Student: What surface of this bacterial DUF4399 domain-containing protein does the binder, an 81-residue minibinder, cover?

The target is: MQTHTLRMTTVLLASLAAARCGQPASAEPRVFFVQPQDDAAVKSPVRLEFGVENFQVAAVPQAEVKETRPNLGHHHVAVDADCLPPGSVIPRAAPWVHFGDGKNVIDMQLPAGQHRLTLQIGDDLHRTIDGLCSRVTVNVTE

The starting binder is: NELDRILDELEKVVELAIEKMAKADSPEDREIIKKLLKKYEKIIAKIESKPEEEFTEKQKARLFRAQILLNAAITQYLYGQ

Modelled complex:
Amino acid sequence: MQTHTLRMTTVLLASLAAARCGQPASAEPRVFFVQPQDDAAVKSPVRLEFGVENFQVAAVPQAEVKETRPNLGHHHVAVDADCLPPGSVIPRAAPWVHFGDGKNVIDMQLPAGQHRLTLQIGDDLHRTIDGLCSRVTVNVTE
Amino acid sequence: NELDRILDELEKVVELAIEKMAKADSPEDREIIKKLLKKYEKIIAKIESKPEEEFTEKQKARLFRAQILLNAAITQYLYGQ
């Protein structure tokens, strides 16, 4: 009886390792809305949930920032504003909201109607990073 | 016209509320913000009591923008950093 089970398991692991082909490629950092989905119809308050890939989200340091940390930043949201050019300082004014504590989920009150939401990463000095912006349209119902 | 006066008042209250929320650092400031938000709500209720067809597209855009700006500022005030 059964030494075949161990050999078949070993072969399967080797096959899986080969199949793993180490993926690649997708080292590019990105930011995206987990909620809402593009063109979603939702009620206010709107649950906003943010996600990242190949990037770290953390709170801005409490101490004076002399240098930014590579591949690390925090979320910002704007209502009805465009993605900012790379290296821009994100305004500390409406319609921009800064989540410098590193949070990635909030509820936002919005008037009924269509809104374009912009999710923008900024570094420890609140400067934008190339490619780290995403936008969705939301239809807010009463 | 009456709708323009109401929107002028709305925009003034929104501007004051945003400014106060940006600089708030005391219980007294939080009370002033609460009063401004209550005044805002009364103005919105007055606007909502009127038929939509009384508003021009420009007046609707003023209302929409004011609400967006205030709600972004409230979100920053409550949850932002």
């Amino acid at each position: 009886m059964q030494t075949h089970t161990l050999r078949m398991t070993t072969v399967l692991l080797a096959s899986l390792a080969a199949a793993r082909c180490g993926q690649p490629a997708s080292a590019e950092p990105r930011v995206f809305f987990v909620q809402p989905q593009d063109d979603a119809a939702v009620k206010s308050p709107v649950r906003l949930e943010f996600g990242v890939e190949n990037f770290q989200v953390a709170a801005v340091p409490q101490a004076e920032v002399k240098e930014t940390r590579p591949n690390l930043g925090h979320h910002h949201v704007a209502v009805d504003a465009d993605c900012l050019p790379p290296g821009s300082v994100i305004p500390r004014a409406a319609p921009w909201v800064h989540f410098g504590d590193g949070k990635n989920v909030i509820d936002m009150q919005l008037p009924a109607g269509q809104h374009r939401l912009t999710l923008q990463i900024g570094d420890d000095l609140h400067r934008t990073i190339d490619g780290l912006c995403s936008r969705v349209t939301v239809n807010v119902t009463e | 016209n009456e709708l323009d006066r109401i929107l002028d008042e709305l925009e003034k209250v929104v501007e004051l509320a945003i400014e106060k929320m940006a600089k708030a650092d005391s219980p007294e400031d939080r009370e002033i913000i609460k009063k401004l938000l209550k005044k805002y709500e009364k103005i919105i209720a007055k606007i909502e009591s009127k038929p939509e067809e009384e508003f021009t597209e420009k007046q609707k855009a003023r209302l929409f923008r004011a609400q967006i700006l205030l709600n972004a500022a409230i979100t920053q005030y409550l949850y932002g950093q």

Tutor: Its third helix lies across strands and loops of the target, mainly from Ala94 to His115, plus Val79. All structures and binding effects here are computational predictions, not measurements. Each mutant is made from, and compared with, the best binder so far, the template.

Student: How does Arg65Leu, in that helix, affect affinity?

Tutor: Predicted affinity falls sharply. Arg65 only grazes the target's Pro95, and leucine makes no lasting contact. The binder's Leu69 also loses Pro95, but these small changes hardly explain the drop.

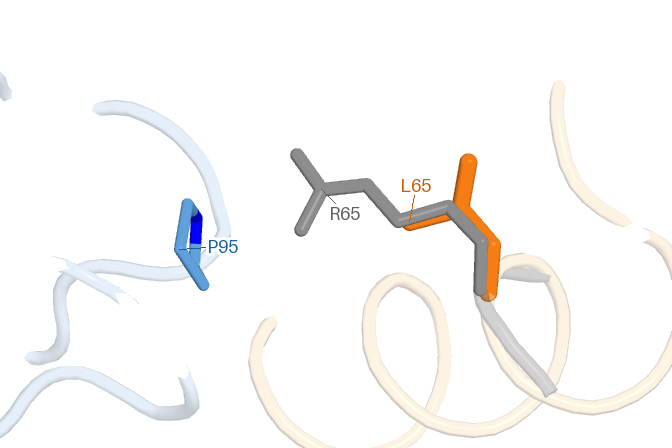
Arg65Leu beside target Pro95, with the old side chain gray, the new one orange and target residues blue. Each close-up shows one of several predicted models, with close polar atoms joined by dashes; only those that persist from model to model count as bonds in the text.

Student: Do Ile68Val, Asn71His and Tyr79His together improve or impair binding?

Tutor: They likely improve it, and this becomes the template. Val68 keeps the target's Val79 and Pro111 but loses His115. His71 trades a hydrogen bond to target Gln109's backbone for contact along Gln109, Leu110 and Pro111. His79 leaves the target's Lys103 and Ile106 to touch Phe99 and hydrogen-bond with Asp101. The binder's Thr75 now bonds to that Gln109 backbone. No mutation can take sole credit.

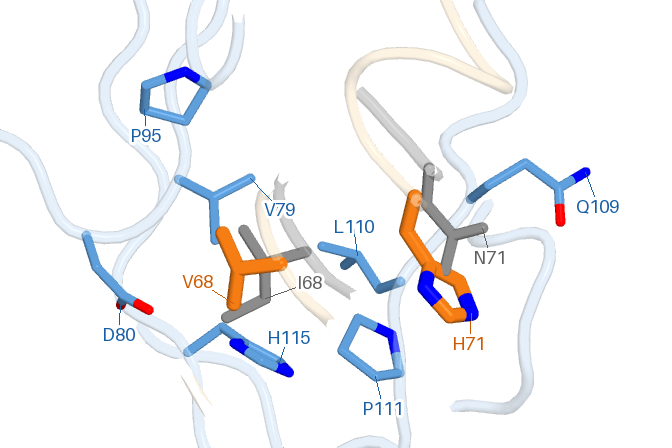
Ile68Val and Asn71His near target Val79, Gln109, Leu110, Pro111 and His115.

Student: Is binding lost with Phe64Leu, Val68Ile and His71Lys?

Tutor: Yes, predicted binding declines steeply. Position 64 moves from the target's His115 to Pro111, Ile68 regains His115, and Lys71 touches the same residues as histidine. The binder's Thr75 loses target Phe99. With so much preserved, the contacts offer little explanation.

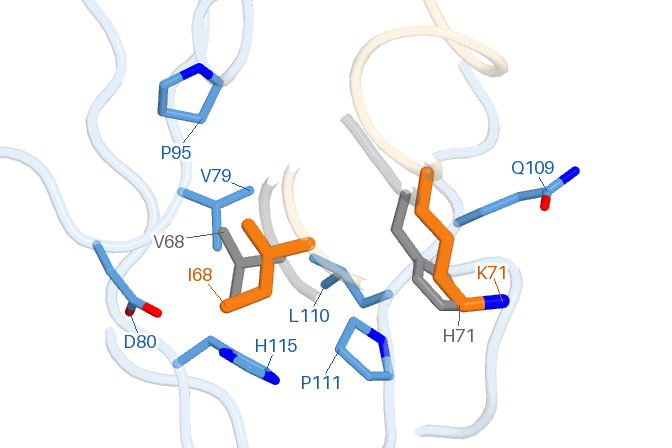
Val68Ile and His71Lys near target Val79, Gln109, Leu110, Pro111 and His115.

Student: Would Arg65Tyr help or hurt?

Tutor: It is predicted to hurt badly, though neither side chain holds a steady target contact. Since leucine also fares poorly, arginine may contribute through its charge or by supporting the binder's own structure.

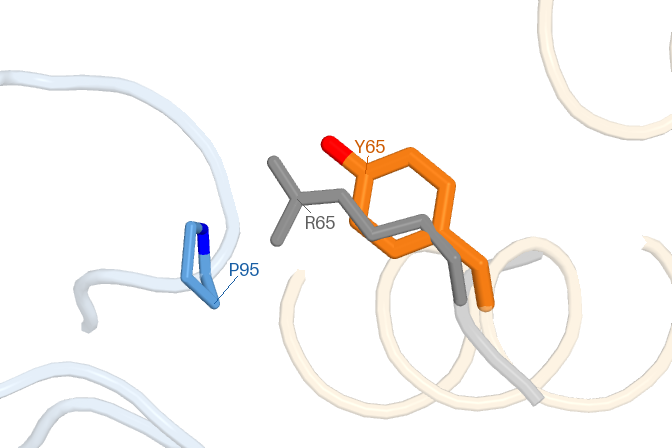
Arg65Tyr beside target Pro95.

Student: Is Phe64Arg worse at binding than the template?

Tutor: No, it is predicted to be better, and we carry it forward. Phenylalanine simply rests against the target's His115. Arginine forms a salt bridge with target Asp80 and hydrogen-bonds to His115 and the Gln114 backbone. A long, positive hydrogen-bond donor appears to suit this polar patch.

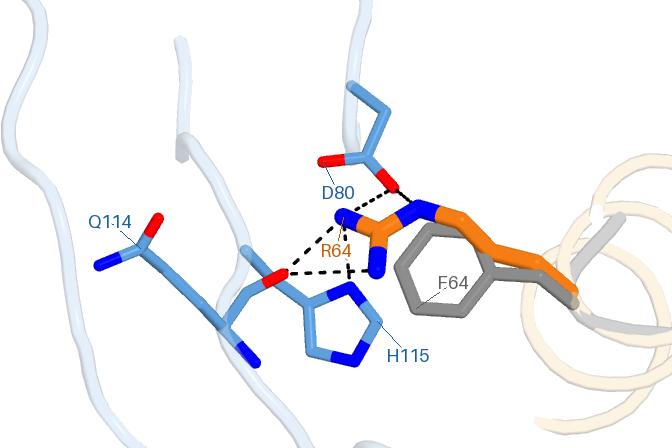
Phe64Arg with target Asp80, Gln114 and His115.

Student: Would you expect Ala73Arg, Ile74Val and Thr75Glu to destabilise the complex?

Tutor: Yes, likely severely, and no reliable binding arrangement emerges. In the template, Ala73 skims the target's Ala94, Ile74 touches Gln109, and Thr75 nestles among Val97, Phe99 and Met108. A charge in that greasy spot is a plausible culprit, though it isn't tested alone.

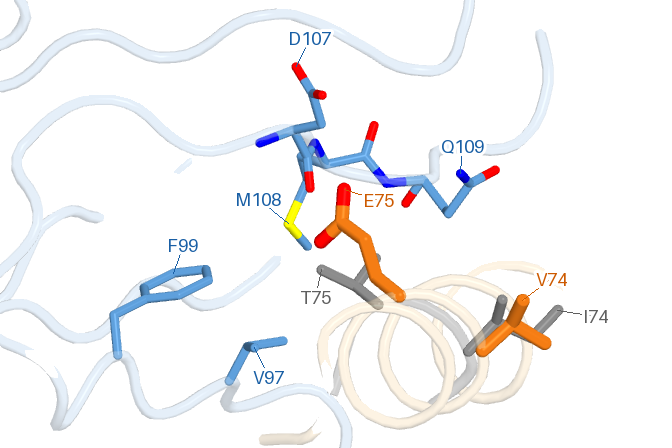
Thr75Glu and Ile74Val laid onto the template's pose, near target Val97, Phe99, Met108 and Gln109.

Student: What do Gln67Glu, His71Phe and Thr75Asn do to affinity?

Tutor: Computed affinity decreases. Glu67 still touches the target's Pro111, Phe71 keeps histidine's partners, and Asn75 keeps the bond to Gln109's backbone but loses Phe99. The binder shifts, and its His79 gives up target Asp101 for the Asp107 backbone. The new placement may fit less well.

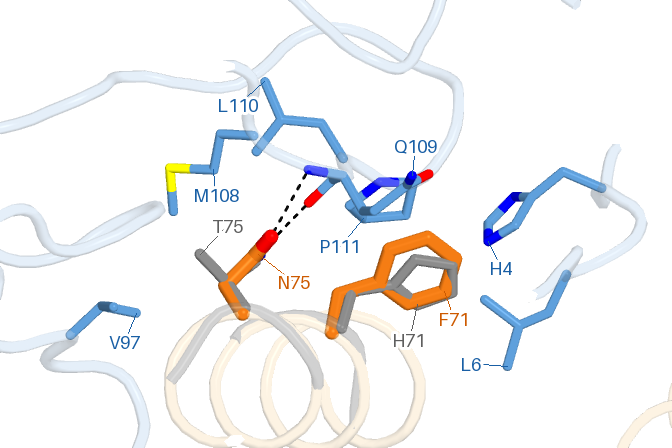
Thr75Asn and His71Phe, with the old binder laid onto the new pose, near target Val97, Met108, Gln109 and Pro111.

Student: What is your estimate for Leu69Tyr, Leu78Phe and His79Gln?

Tutor: They likely impair binding greatly. Tyr69 still covers the target's Ala94 and Pro95, but Phe78 loses leucine's contact with Gln109. Gln79 stays against target Phe99 while bonding to the His98 backbone instead of Asp101. Either loss could matter.

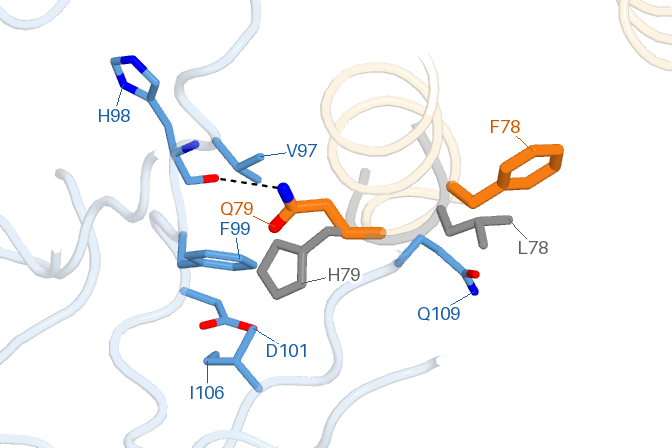
His79Gln and Leu78Phe near target His98, Phe99, Asp101 and Gln109.

Student: Do we lose binding with Leu69Val, His71Asn and Ile74Arg?

Tutor: Yes, modelled binding declines. The shorter Val69 loses the target's Pro95 and scarcely reaches Ala94, while Arg74 only brushes Gln109. Asn71 recovers its bond to the Gln109 backbone but gives up Leu110 and Pro111, and the binder's Thr75 loses its bond to that backbone. Thinner packing may be the cost.

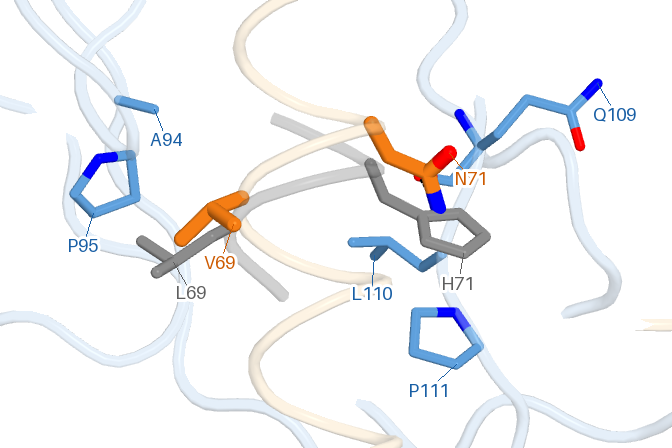
His71Asn and Leu69Val near target Ala94, Pro95, Gln109, Leu110 and Pro111.

Student: Would Arg64Glu, Ala73Tyr and Gln81Lys help or hurt the interaction?

Tutor: They are expected to hurt greatly, leaving the binder's placement uncertain. Ala73 and the terminal Gln81 make only glancing contacts in the template. Glu64 would put a negative charge where arginine pairs with the target's Asp80, so repulsion is plausible, though the other mutations may contribute.

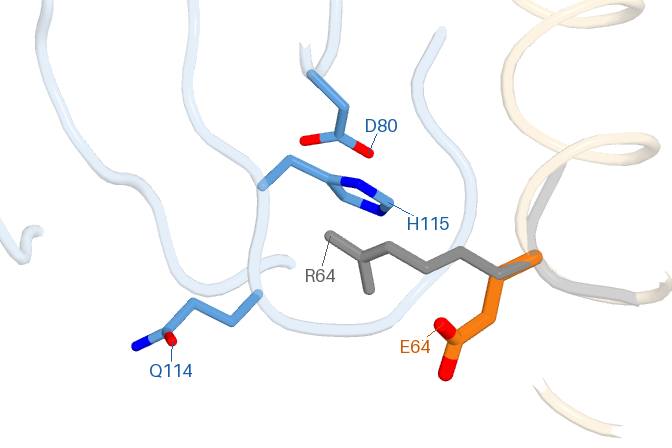
Arg64Glu laid onto the template's pose, beside target Asp80, Gln114 and His115.

Student: Is the mutant with Leu69Gln, His79Arg and Gln81Asn worse than the template?

Tutor: Yes, far worse in the prediction, with no trustworthy docked position. It replaces both the nonpolar cover over the target's Ala94 and Pro95 and the ring that meets Phe99 and Asp101. A nearby acid evidently doesn't guarantee that arginine suits, but the blame can't be divided.

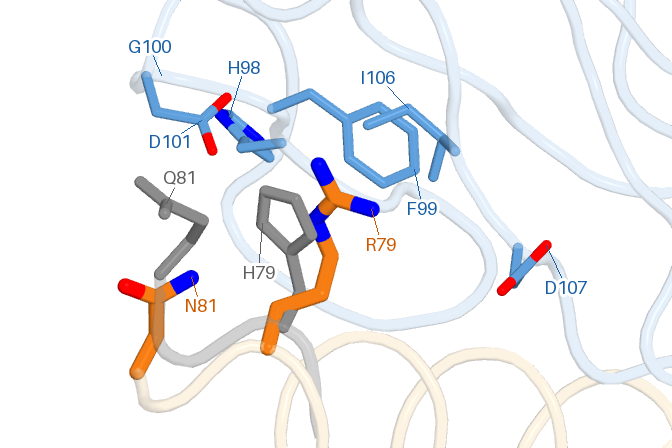
His79Arg and Gln81Asn laid onto the template's pose, near target His98, Phe99, Gly100 and Asp101.

Student: Should Gln76His destabilise the complex?

Tutor: Yes, likely a great deal, and no dependable complex is predicted. Gln76 lies against the target's Val97 and hydrogen-bonds to the His98 backbone. A shorter, stiffer ring probably cannot reproduce that geometry.

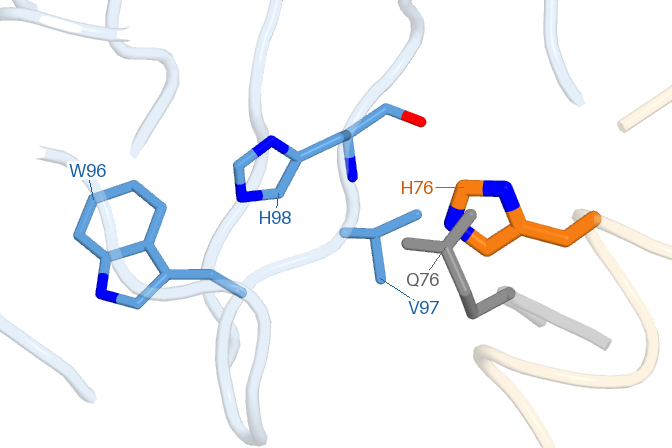
Gln76His with target Trp96, Val97 and His98.

Student: What effect does Ala72Tyr have on affinity?

Tutor: Predicted affinity drops sharply, and the binder finds no convincing placement. Alanine's methyl group sits close against the target's Ala94 and Pro95, probably leaving too little room for an aromatic ring.

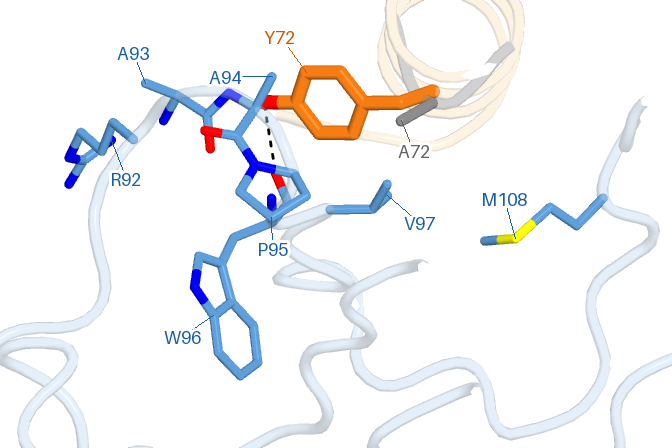
Ala72Tyr near target Ala94, Pro95 and Val97.

Student: Do Leu69Met, Ala72Leu and Leu78Trp improve, impair or maintain binding?

Tutor: They likely impair it. Leu72 is accommodated, adding the target's Val79 and Val97 to alanine's partners. But Met69 and Trp78 lose their steady contacts, and the binder's His71 leaves target Leu110 and Pro111. Gains at one spot may be outweighed along the helix.

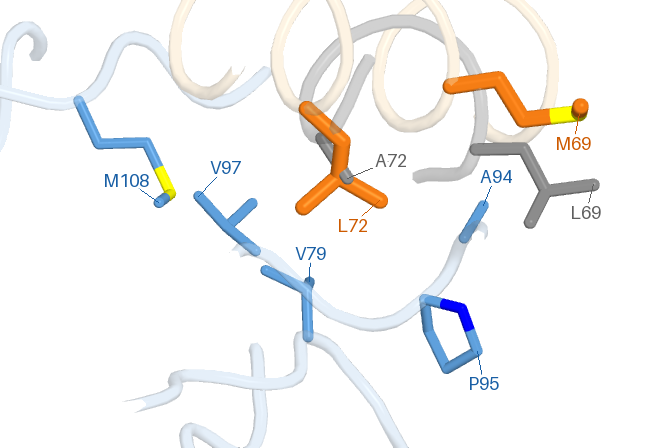
Ala72Leu and Leu69Met near target Val79, Ala94, Pro95 and Val97.

Student: Is binding lost with Leu69Val, Thr75Ile and His79Ile?

Tutor: Yes, it is predicted to decline. Val69 loses the target's Pro95. Ile75 touches target Val97, Ile106 and Met108, but has no hydroxyl for Gln109's backbone. Ile79 meets Phe99 and Asp101 without histidine's hydrogen bond. Nonpolar contact alone may not replace those polar links.

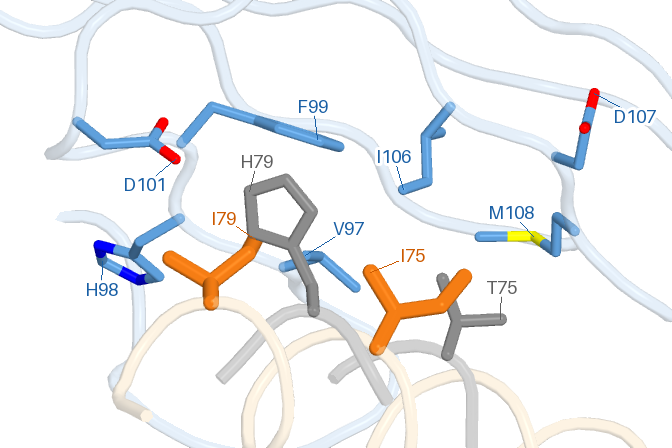
Thr75Ile and His79Ile near target Val97, Phe99, Asp101, Ile106 and Met108.

Student: Would Leu69Gln, His71Phe and Gln81Val help or hurt?

Tutor: Hurt, according to the prediction. Gln69 keeps only the target's Ala94, while Phe71 retains histidine's partners. Val81 gains a backbone bond with target His98 and touches Gly100 and Asp101, but the binder's His79 loses Phe99 and Asp101, perhaps a poor exchange.

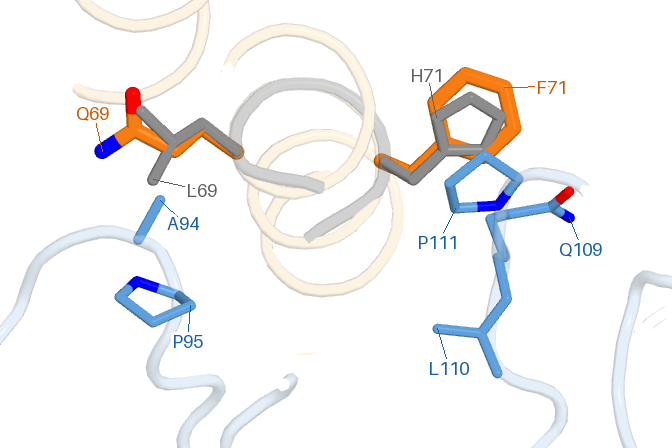
His71Phe and Leu69Gln near target Ala94, Pro95, Gln109, Leu110 and Pro111.

Student: Does Gln67Ala bind worse than the template?

Tutor: Yes, it is computed to be far worse. Both side chains touch the target's Pro111. Alanine presumably covers less of it, but the contacts don't account for so large an effect.

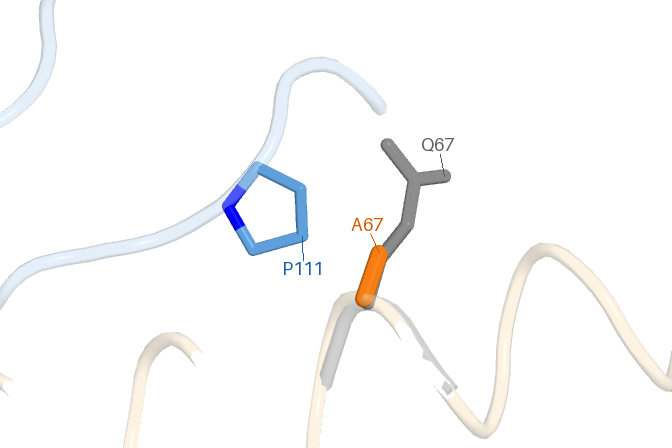
Gln67Ala beside target Pro111.

Student: Would you expect Glu19Asp, Glu48Arg and Ile74Leu to destabilise the complex?

Tutor: No, it is likely stabilised, and this becomes the template. Position 19, in the first helix, has no steady target contact either way. Leu74 touches the target's Gln109 as isoleucine does. In the second helix, Glu48 has no partner, whereas Arg48 forms a salt bridge with target Glu142. That pairing could explain the gain, though it isn't isolated.

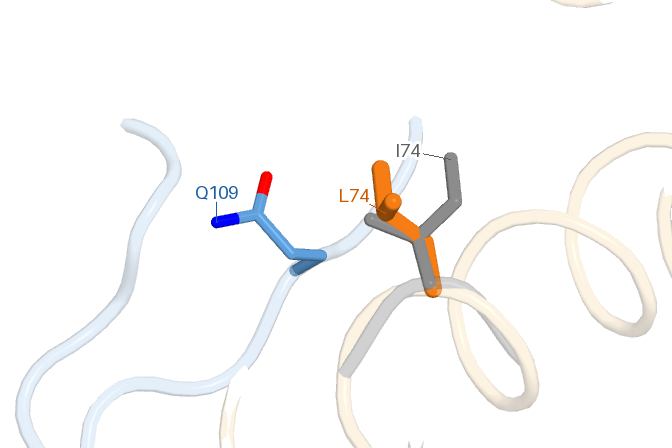
Ile74Leu beside target Gln109.

Student: Which design is best overall?

Tutor: That last one, which is predicted to bind far better than the start, with a confidently modelled interface. It carries Glu19Asp, Glu48Arg, Phe64Arg, Ile68Val, Asn71His, Ile74Leu and Tyr79His.

Its sequence is: NELDRILDELEKVVELAIDKMAKADSPEDREIIKKLLKKYEKIIAKIRSKPEEEFTEKQKARLRRAQVLLHAALTQYLHGQ

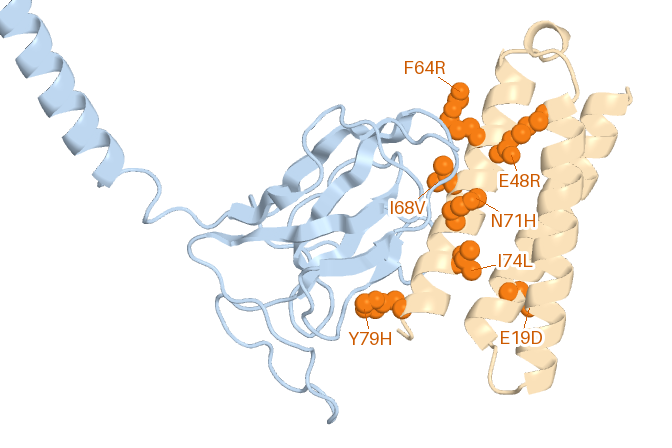
The final complex, with the target pale blue, the binder pale orange and side chains that differ from the start as orange spheres.

Student: So what does this target want from a binder?

Tutor: The predictions favor a helix that combines close packing with well-placed hydrogen bonds. Binder Leu69 and a small Ala72 cover the target's Ala94 and Pro95, and Val68 meets Val79. Gln67, His71, Leu74 and Leu78 line the target's Gln109 to Pro111 stretch. Thr75 and Gln76 lie against target Val97 while bonding to the backbones of Gln109 and His98, respectively, and His79 joins Phe99 and Asp101.

They also favor arginine near target acids at positions 48 and 64. Arg64 helps on its own, although its contacts don't persist in the final model.

They argue against tyrosine at 72, histidine at 76, alanine at 67, and leucine or tyrosine in place of Arg65. More tentatively, since these mutations come in groups, avoid negative charge at 64 or 75, aromatics at 78, and replacing Leu69 or His79.